Student: An asparagine sits among leucines and aromatic rings on our target, a four helix bundle protein from Cytophagales.

The target reads: MPNYSNLQEKAINFAIQIKDLNHLLKFKKEFVIADQIFRSSTSVGANIWEAKYSESRNDLIHKYAISLKEINETLFWLDLLFKSQVISLEQYQILFEKGEEILKILITIIKKLKGI

The starting minibinder, 63 residues long, reads: MKDKKRDYSREEFEDLRRKYLDFLLENGLDISYRELVERFMEKYGLSDDDFFSFQEEFFNDPI

A model of the two together, with the target as the first chain:
């Protein structure tokens, strides 16, 4: 059985760190990316939370697949911010590591649910 | 250097999205995200601009 509490907590803490990053992004007038990365990072946890109320294995897989898409989007924005020199290597490494951890947990869960 | 960007139809984006998600499931535990993206781009012949356009469209579409 998936560990909803640990993954959910990781997703919430990650979203909080992205919220803190948004102060820097808005100061640098990166308003579009700031909104996009905050939306994607918070959606990760929202869909993990919704998975708790799934009615079937297929519905559960679907909810986690949505979270997987959203964490992938968040990692894409982080990579873009680093490659465009908006954030430092240190900020990038800390956030990217945490996001990648969530990505791998979701992959593990989805693969177990699909029997692959 | 010449830009390799190509126009993608809606159907092509949705197909590529499915392939990308499958690629994440197949390979994402074994390699870093950066290496995974590079391998995906190589497999489907995507330039950096193609991938950026794909991801931008991918994020704006609902699942």

Tutor: That is target Asn72. Every structure here, and every gain, loss or tie, is computed rather than measured.

Student: The first variant puts alanine in place of binder Gly28 and serine in place of Leu29. The leucine rests on target Lys104 and Ile107, which the glycine only grazes. Upgrade or downgrade?

Tutor: A large predicted downgrade, with no reliable pose. Losing the leucine's nonpolar bulk may matter, but either mutation could be responsible.

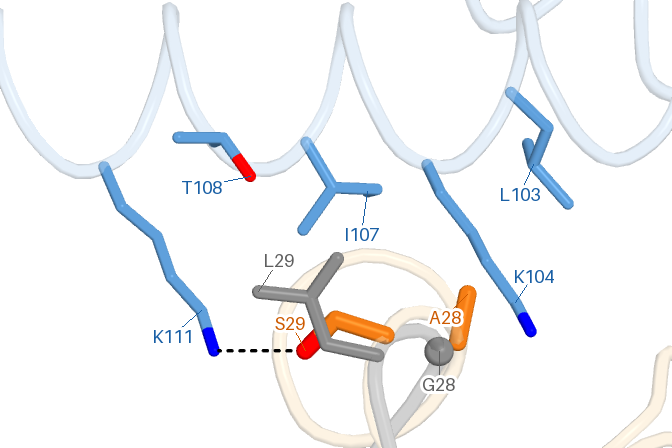
Ala28 and Ser29 near target Lys104 and Ile107, with old side chains gray, new ones orange and target residues blue. The close-ups each come from a single predicted structure, whose polar contacts are dashed; the text goes by what most predictions agree on, which may be fewer bonds.

Student: Binder Phe59 lies against target Glu73, Phe76 and Trp77. With tyrosine in its place, is binding going to be worse?

Tutor: Yes, it is predicted to be worse. The pose is uncertain, so no contacts explain the cost of the added hydroxyl.

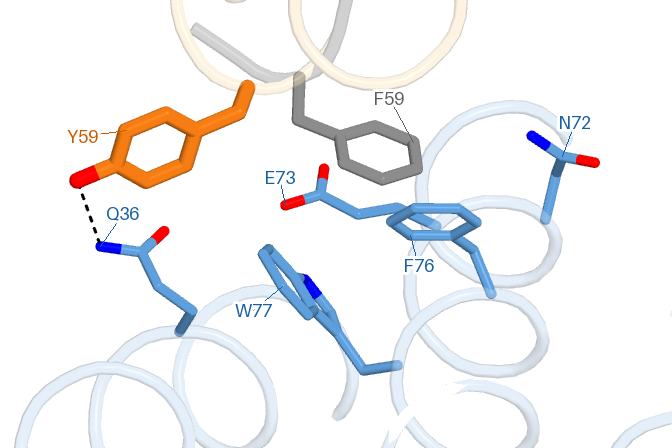
Tyrosine in place of Phe59, near target Glu73, Phe76 and Trp77.

Student: Rate tyrosine in place of binder Gly28, beside target Lys104 and Ile107: helps, hurts or neutral?

Tutor: It hurts predicted binding badly, leaving no dependable pose. Perhaps this spot in the first helix needs glycine's small size or backbone freedom.

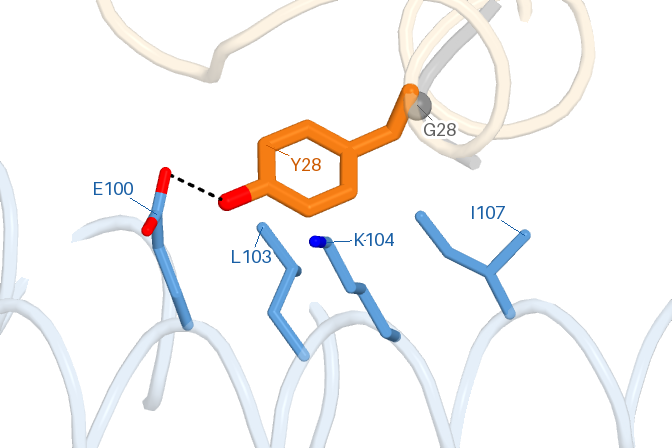
Tyrosine in place of Gly28, near target Lys104 and Ile107.

Student: Binder Leu21 has no steady target contact. What does phenylalanine in its place do to complex formation?

Tutor: Complex formation is predicted to be favored, and this becomes the running best. Phe21 reaches target Leu68, plausibly burying more nonpolar surface. Among other shifts, binder Tyr33 gains a hydrogen bond to target Asn72.

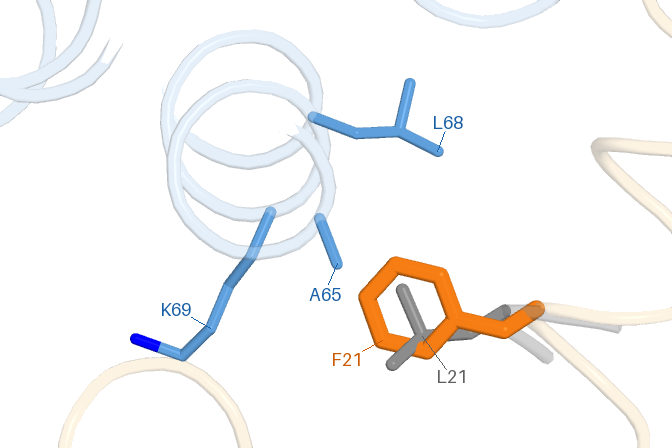
Phenylalanine in place of Leu21, near target Ala65, Leu68 and Lys69.

Student: Next come methionine in place of binder Leu25 and glutamine in place of Asp61. Leu25 touches target Ile107, Ile110, Lys111 and Lys114, while Asp61, in a loop, skims Lys69. Enhancing, neutral or detrimental?

Tutor: Detrimental to predicted affinity. Met25 keeps both isoleucines but trades packing against the lysines for target Ile116, and Gln61 remains peripheral. Branched leucine may fit better, though the mutations are not separated.

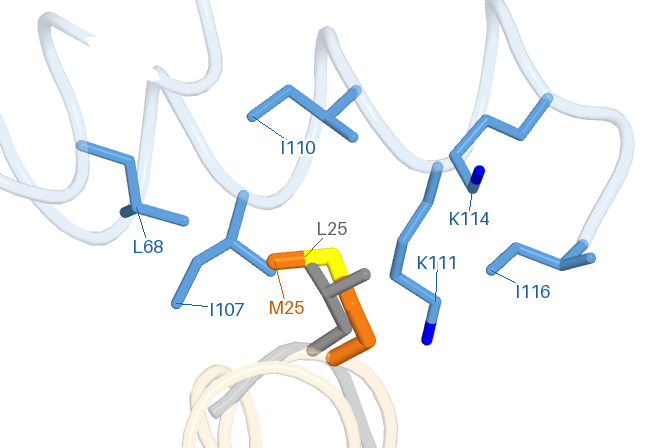
Methionine in place of Leu25, near target Ile107, Ile110 and Ile116.

Student: Does serine in place of binder Phe59, the ring against target Glu73, Phe76 and Trp77, help, hurt or neither?

Tutor: It is predicted to be neutral and is not kept. Ser59 touches only Glu73, while binder Tyr33 picks up target Phe76, which may compensate.

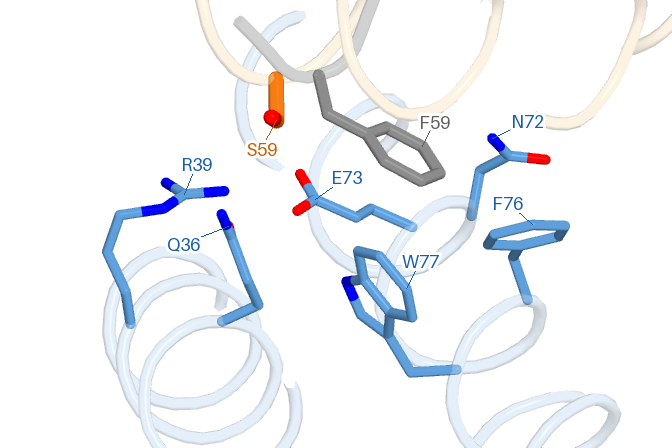
Serine in place of Phe59, near target Glu73, Phe76 and Trp77.

Student: With Phe21 now present, is tyrosine in place of that same Phe59 going to bind worse?

Tutor: Yes, worse in the prediction. Tyr59 hydrogen-bonds to target Asn72 and the Glu73 backbone but leaves Phe76 and Trp77. Since serine loses those rings harmlessly, the trouble may lie in accommodating a bulky ring with a polar tip.

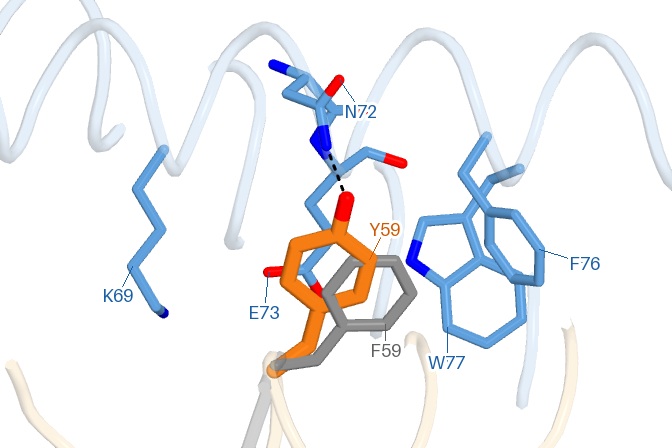
Tyrosine in place of Phe59, near target Asn72, Glu73 and Phe76.

Student: Binder Gln55 hydrogen-bonds to target Asn72 and leans on Phe76. How would you classify isoleucine in its place?

Tutor: Detrimental to modelled affinity. Ile55 still meets Phe76, but a hydrocarbon side chain cannot supply the hydrogen bond, which probably explains the loss.

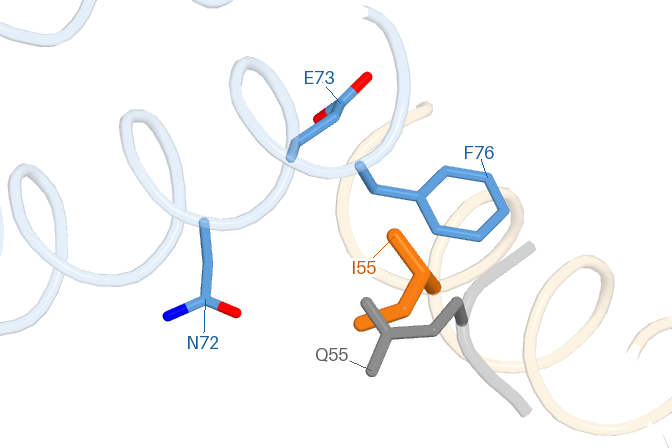
Isoleucine in place of Gln55, near target Asn72 and Phe76.

Student: Rate histidine in place of binder Tyr20 together with tryptophan in place of Phe59. Tyr20 presses on target Asn72 and hydrogen-bonds to it, and Phe59 covers Glu73, Phe76 and Trp77.

Tutor: The pair hurts predicted binding greatly. No trustworthy pose emerges, and this variant cannot apportion the blame.

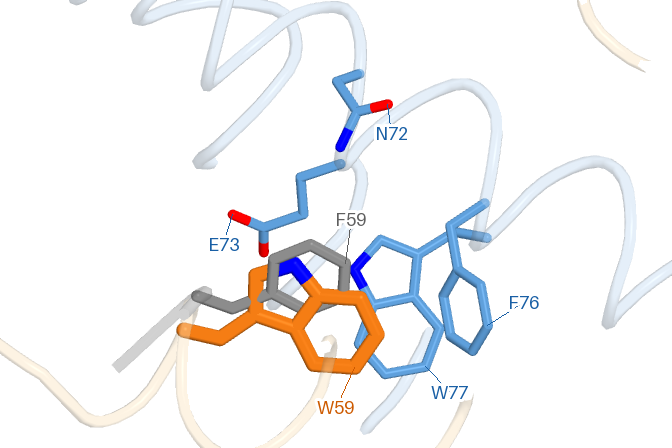
Tryptophan in place of Phe59, near target Glu73, Phe76 and Trp77.

Student: Predict the outcome of leucine in place of binder Phe58, which rests on target Lys69, plus proline in place of Phe59, on the Phe76 patch.

Tutor: Complex formation is predicted to be disfavored. Neither new residue holds a steady target contact. Proline lacks a backbone hydrogen-bond donor and may disturb the third helix.

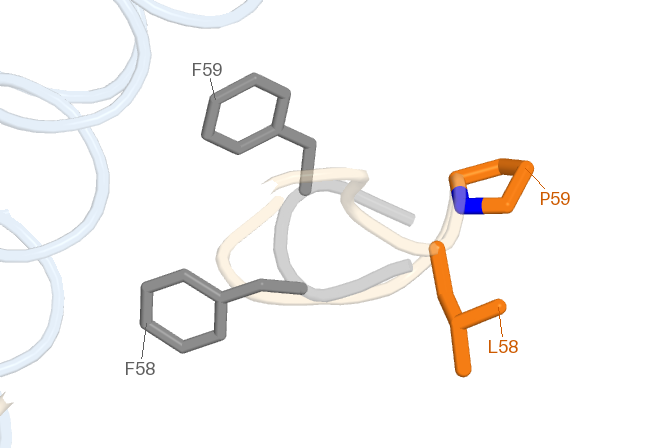
Leucine and proline in place of Phe58 and Phe59, with the old binder laid onto the new pose.

Student: Is tyrosine in place of binder Leu29, against target Lys104 and Ile107, an upgrade or a downgrade?

Tutor: A predicted downgrade. Tyr29 keeps Lys104 but loses Ile107, and binder Leu25 and Tyr33 lose hydrogen bonds to the target. The larger ring may unseat its neighbors.

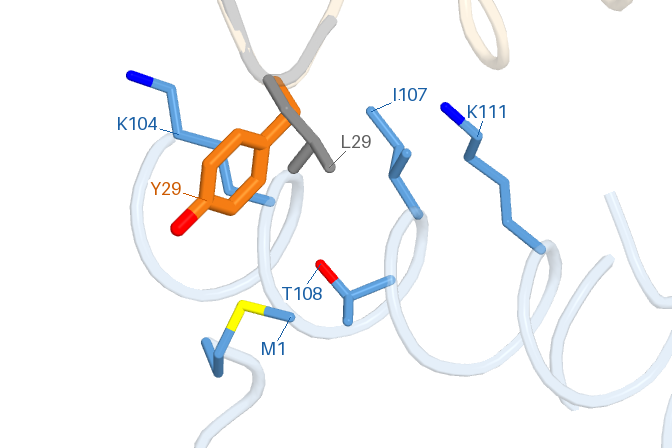
Tyrosine in place of Leu29, near target Lys104 and Ile107.

Student: Binder Leu24 just brushes target Ile107. Is isoleucine in its place going to bind worse?

Tutor: No, about equally by prediction, so leucine stays. Ile24 settles against target Leu68 and Ile107 while binder Tyr33 loses target Leu103, possibly an even trade.

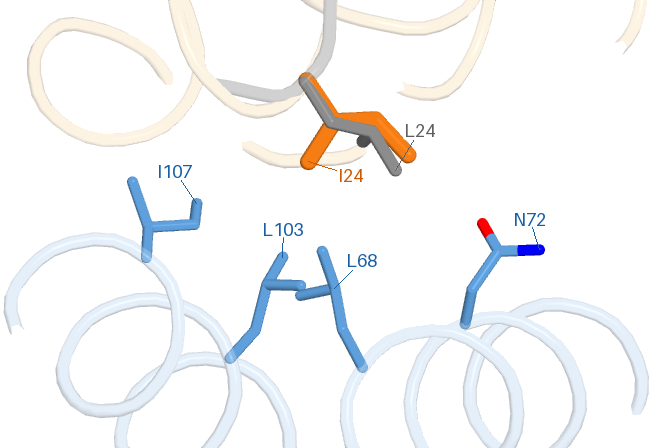
Isoleucine in place of Leu24, near target Leu68 and Ile107.

Student: Binder Arg34 forms a salt bridge with target Asp79, hydrogen-bonds to Tyr92, touches Phe96 and sits near Lys83. Classify glutamine in its place.

Tutor: Neutral for predicted affinity, and not kept. Gln34 retains only the Tyr92 bond. Relief from repulsion by the positive Lys83 may offset the lost salt bridge.

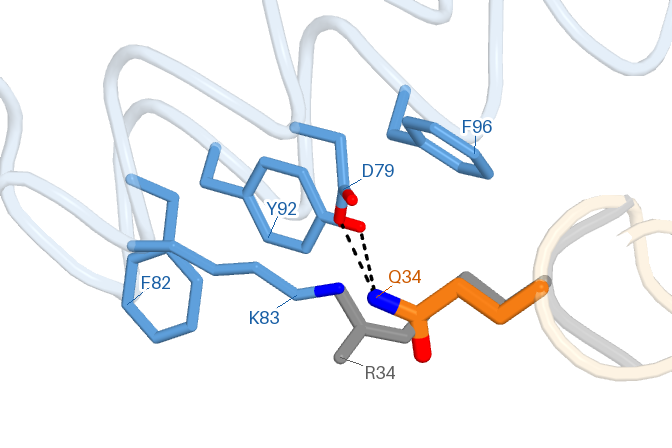
Glutamine in place of Arg34, near target Asp79, Lys83 and Tyr92.

Student: Take histidine in place of binder Tyr20, the partner of target Asn72, with tyrosine in place of Phe59, on the Phe76 patch. Helps, hurts or neutral?

Tutor: It hurts severely in the prediction, and the pose is unresolved. Tyr59 alone costs less, which implicates His20, perhaps too short to reach Asn72.

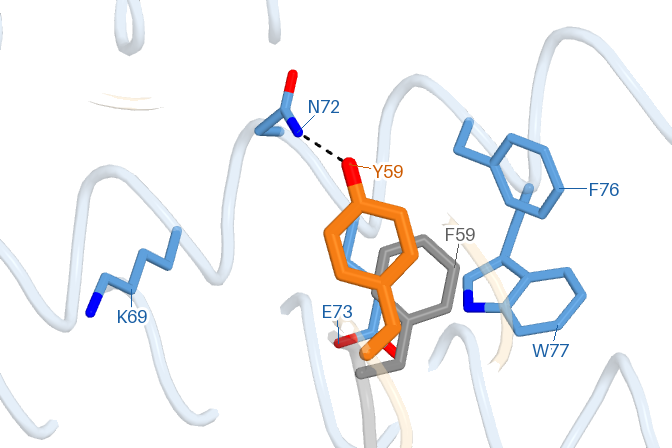
Tyrosine in place of Phe59, near target Asn72, Glu73 and Trp77.

Student: What do you predict for arginine in place of binder Tyr20 alone, at that Asn72 contact?

Tutor: Complex formation is predicted to be strongly disfavored, with no credible pose. Arginine and histidine can both form hydrogen bonds, so tyrosine's particular shape and reach probably matter.

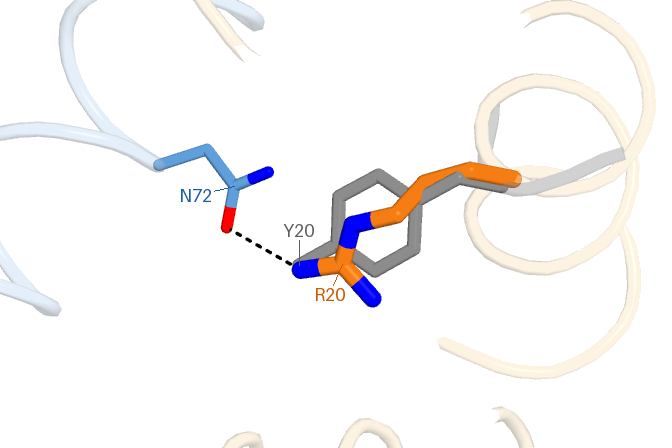
Arginine in place of Tyr20, near target Asn72.

Student: Now take tryptophan in place of binder Tyr33 and serine in place of Phe59. Tyr33, in the second helix, hydrogen-bonds to target Asn72 and contacts Leu75, Phe96, Glu100 and Leu103, while Phe59 covers its usual patch. Upgrade or downgrade?

Tutor: A predicted upgrade, and both mutations join the running best. Trp33 keeps the Asn72 bond and gives up Leu103, but adds target Phe76 and Asp79. Ser59 hydrogen-bonds to target Glu73. Serine alone is neutral, so the broader tryptophan ring likely drives the gain, possibly with serine's help.

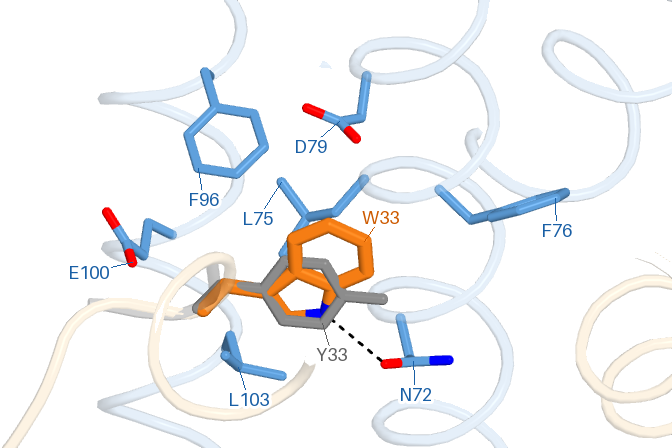
Tryptophan in place of Tyr33, near target Asn72, Leu75, Phe76 and Phe96.

Student: Binder Phe58 now lies on target Lys69 and Asn72. Is leucine in its place going to bind worse?

Tutor: No, it is predicted to bind better, and it is kept. Leu58 hardly reaches either residue, but binder Phe21 gains target Lys69, and binder Leu24 gains target Leu103 and Ile107, although Leu25 loses some packing. A smaller side chain may let the first helix settle differently. That casts suspicion on proline in the earlier pairing, though the background differs.

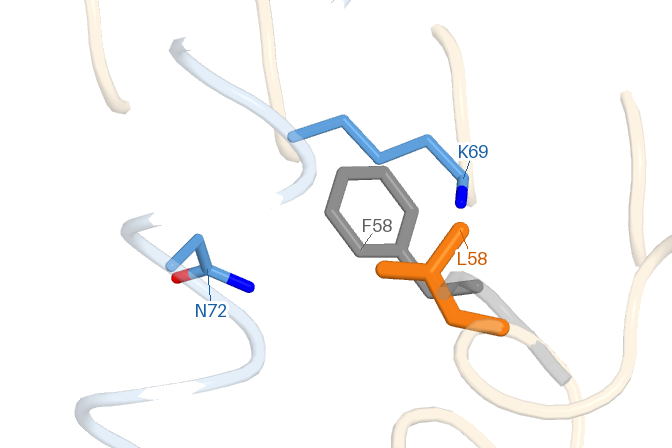
Leucine in place of Phe58, near target Lys69 and Asn72.

Student: Which design comes out best overall?

Tutor: The one carrying Phe21, Trp33, Leu58 and Ser59. It is predicted to bind far better than the start, with a confidently modelled interface.

It reads: MKDKKRDYSREEFEDLRRKYFDFLLENGLDISWRELVERFMEKYGLSDDDFFSFQEELSNDPI

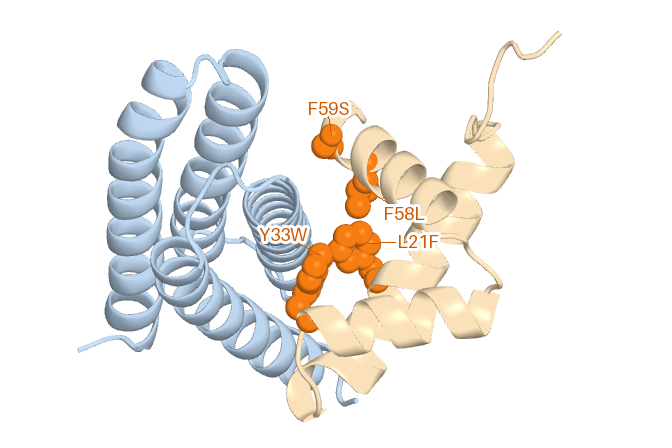
The final complex, with the target pale blue, the binder pale orange and side chains that differ from the start as orange spheres.

Student: So what does this target want from a binder?

Tutor: The predictions favor surrounding target Asn72 with hydrogen bonds from binder Tyr20, Trp33 and Gln55, with the tryptophan also spanning target Leu75, Phe76 and Phe96. They favor nonpolar side chains along the binder's first helix: Phe21 against target Leu68, and leucines at 24, 25 and 29 around target Ile107. Binder position 24 also accepts isoleucine, and 34 tolerates losing its salt bridge. In the third helix, leucine at 58 and serine at 59 suffice.

They disfavor replacing Tyr20, removing the polar group at 55, and putting tyrosine at 28, 29 or 59. Proline at 59 and methionine at 25 are also suspect, though each appears only alongside another mutation.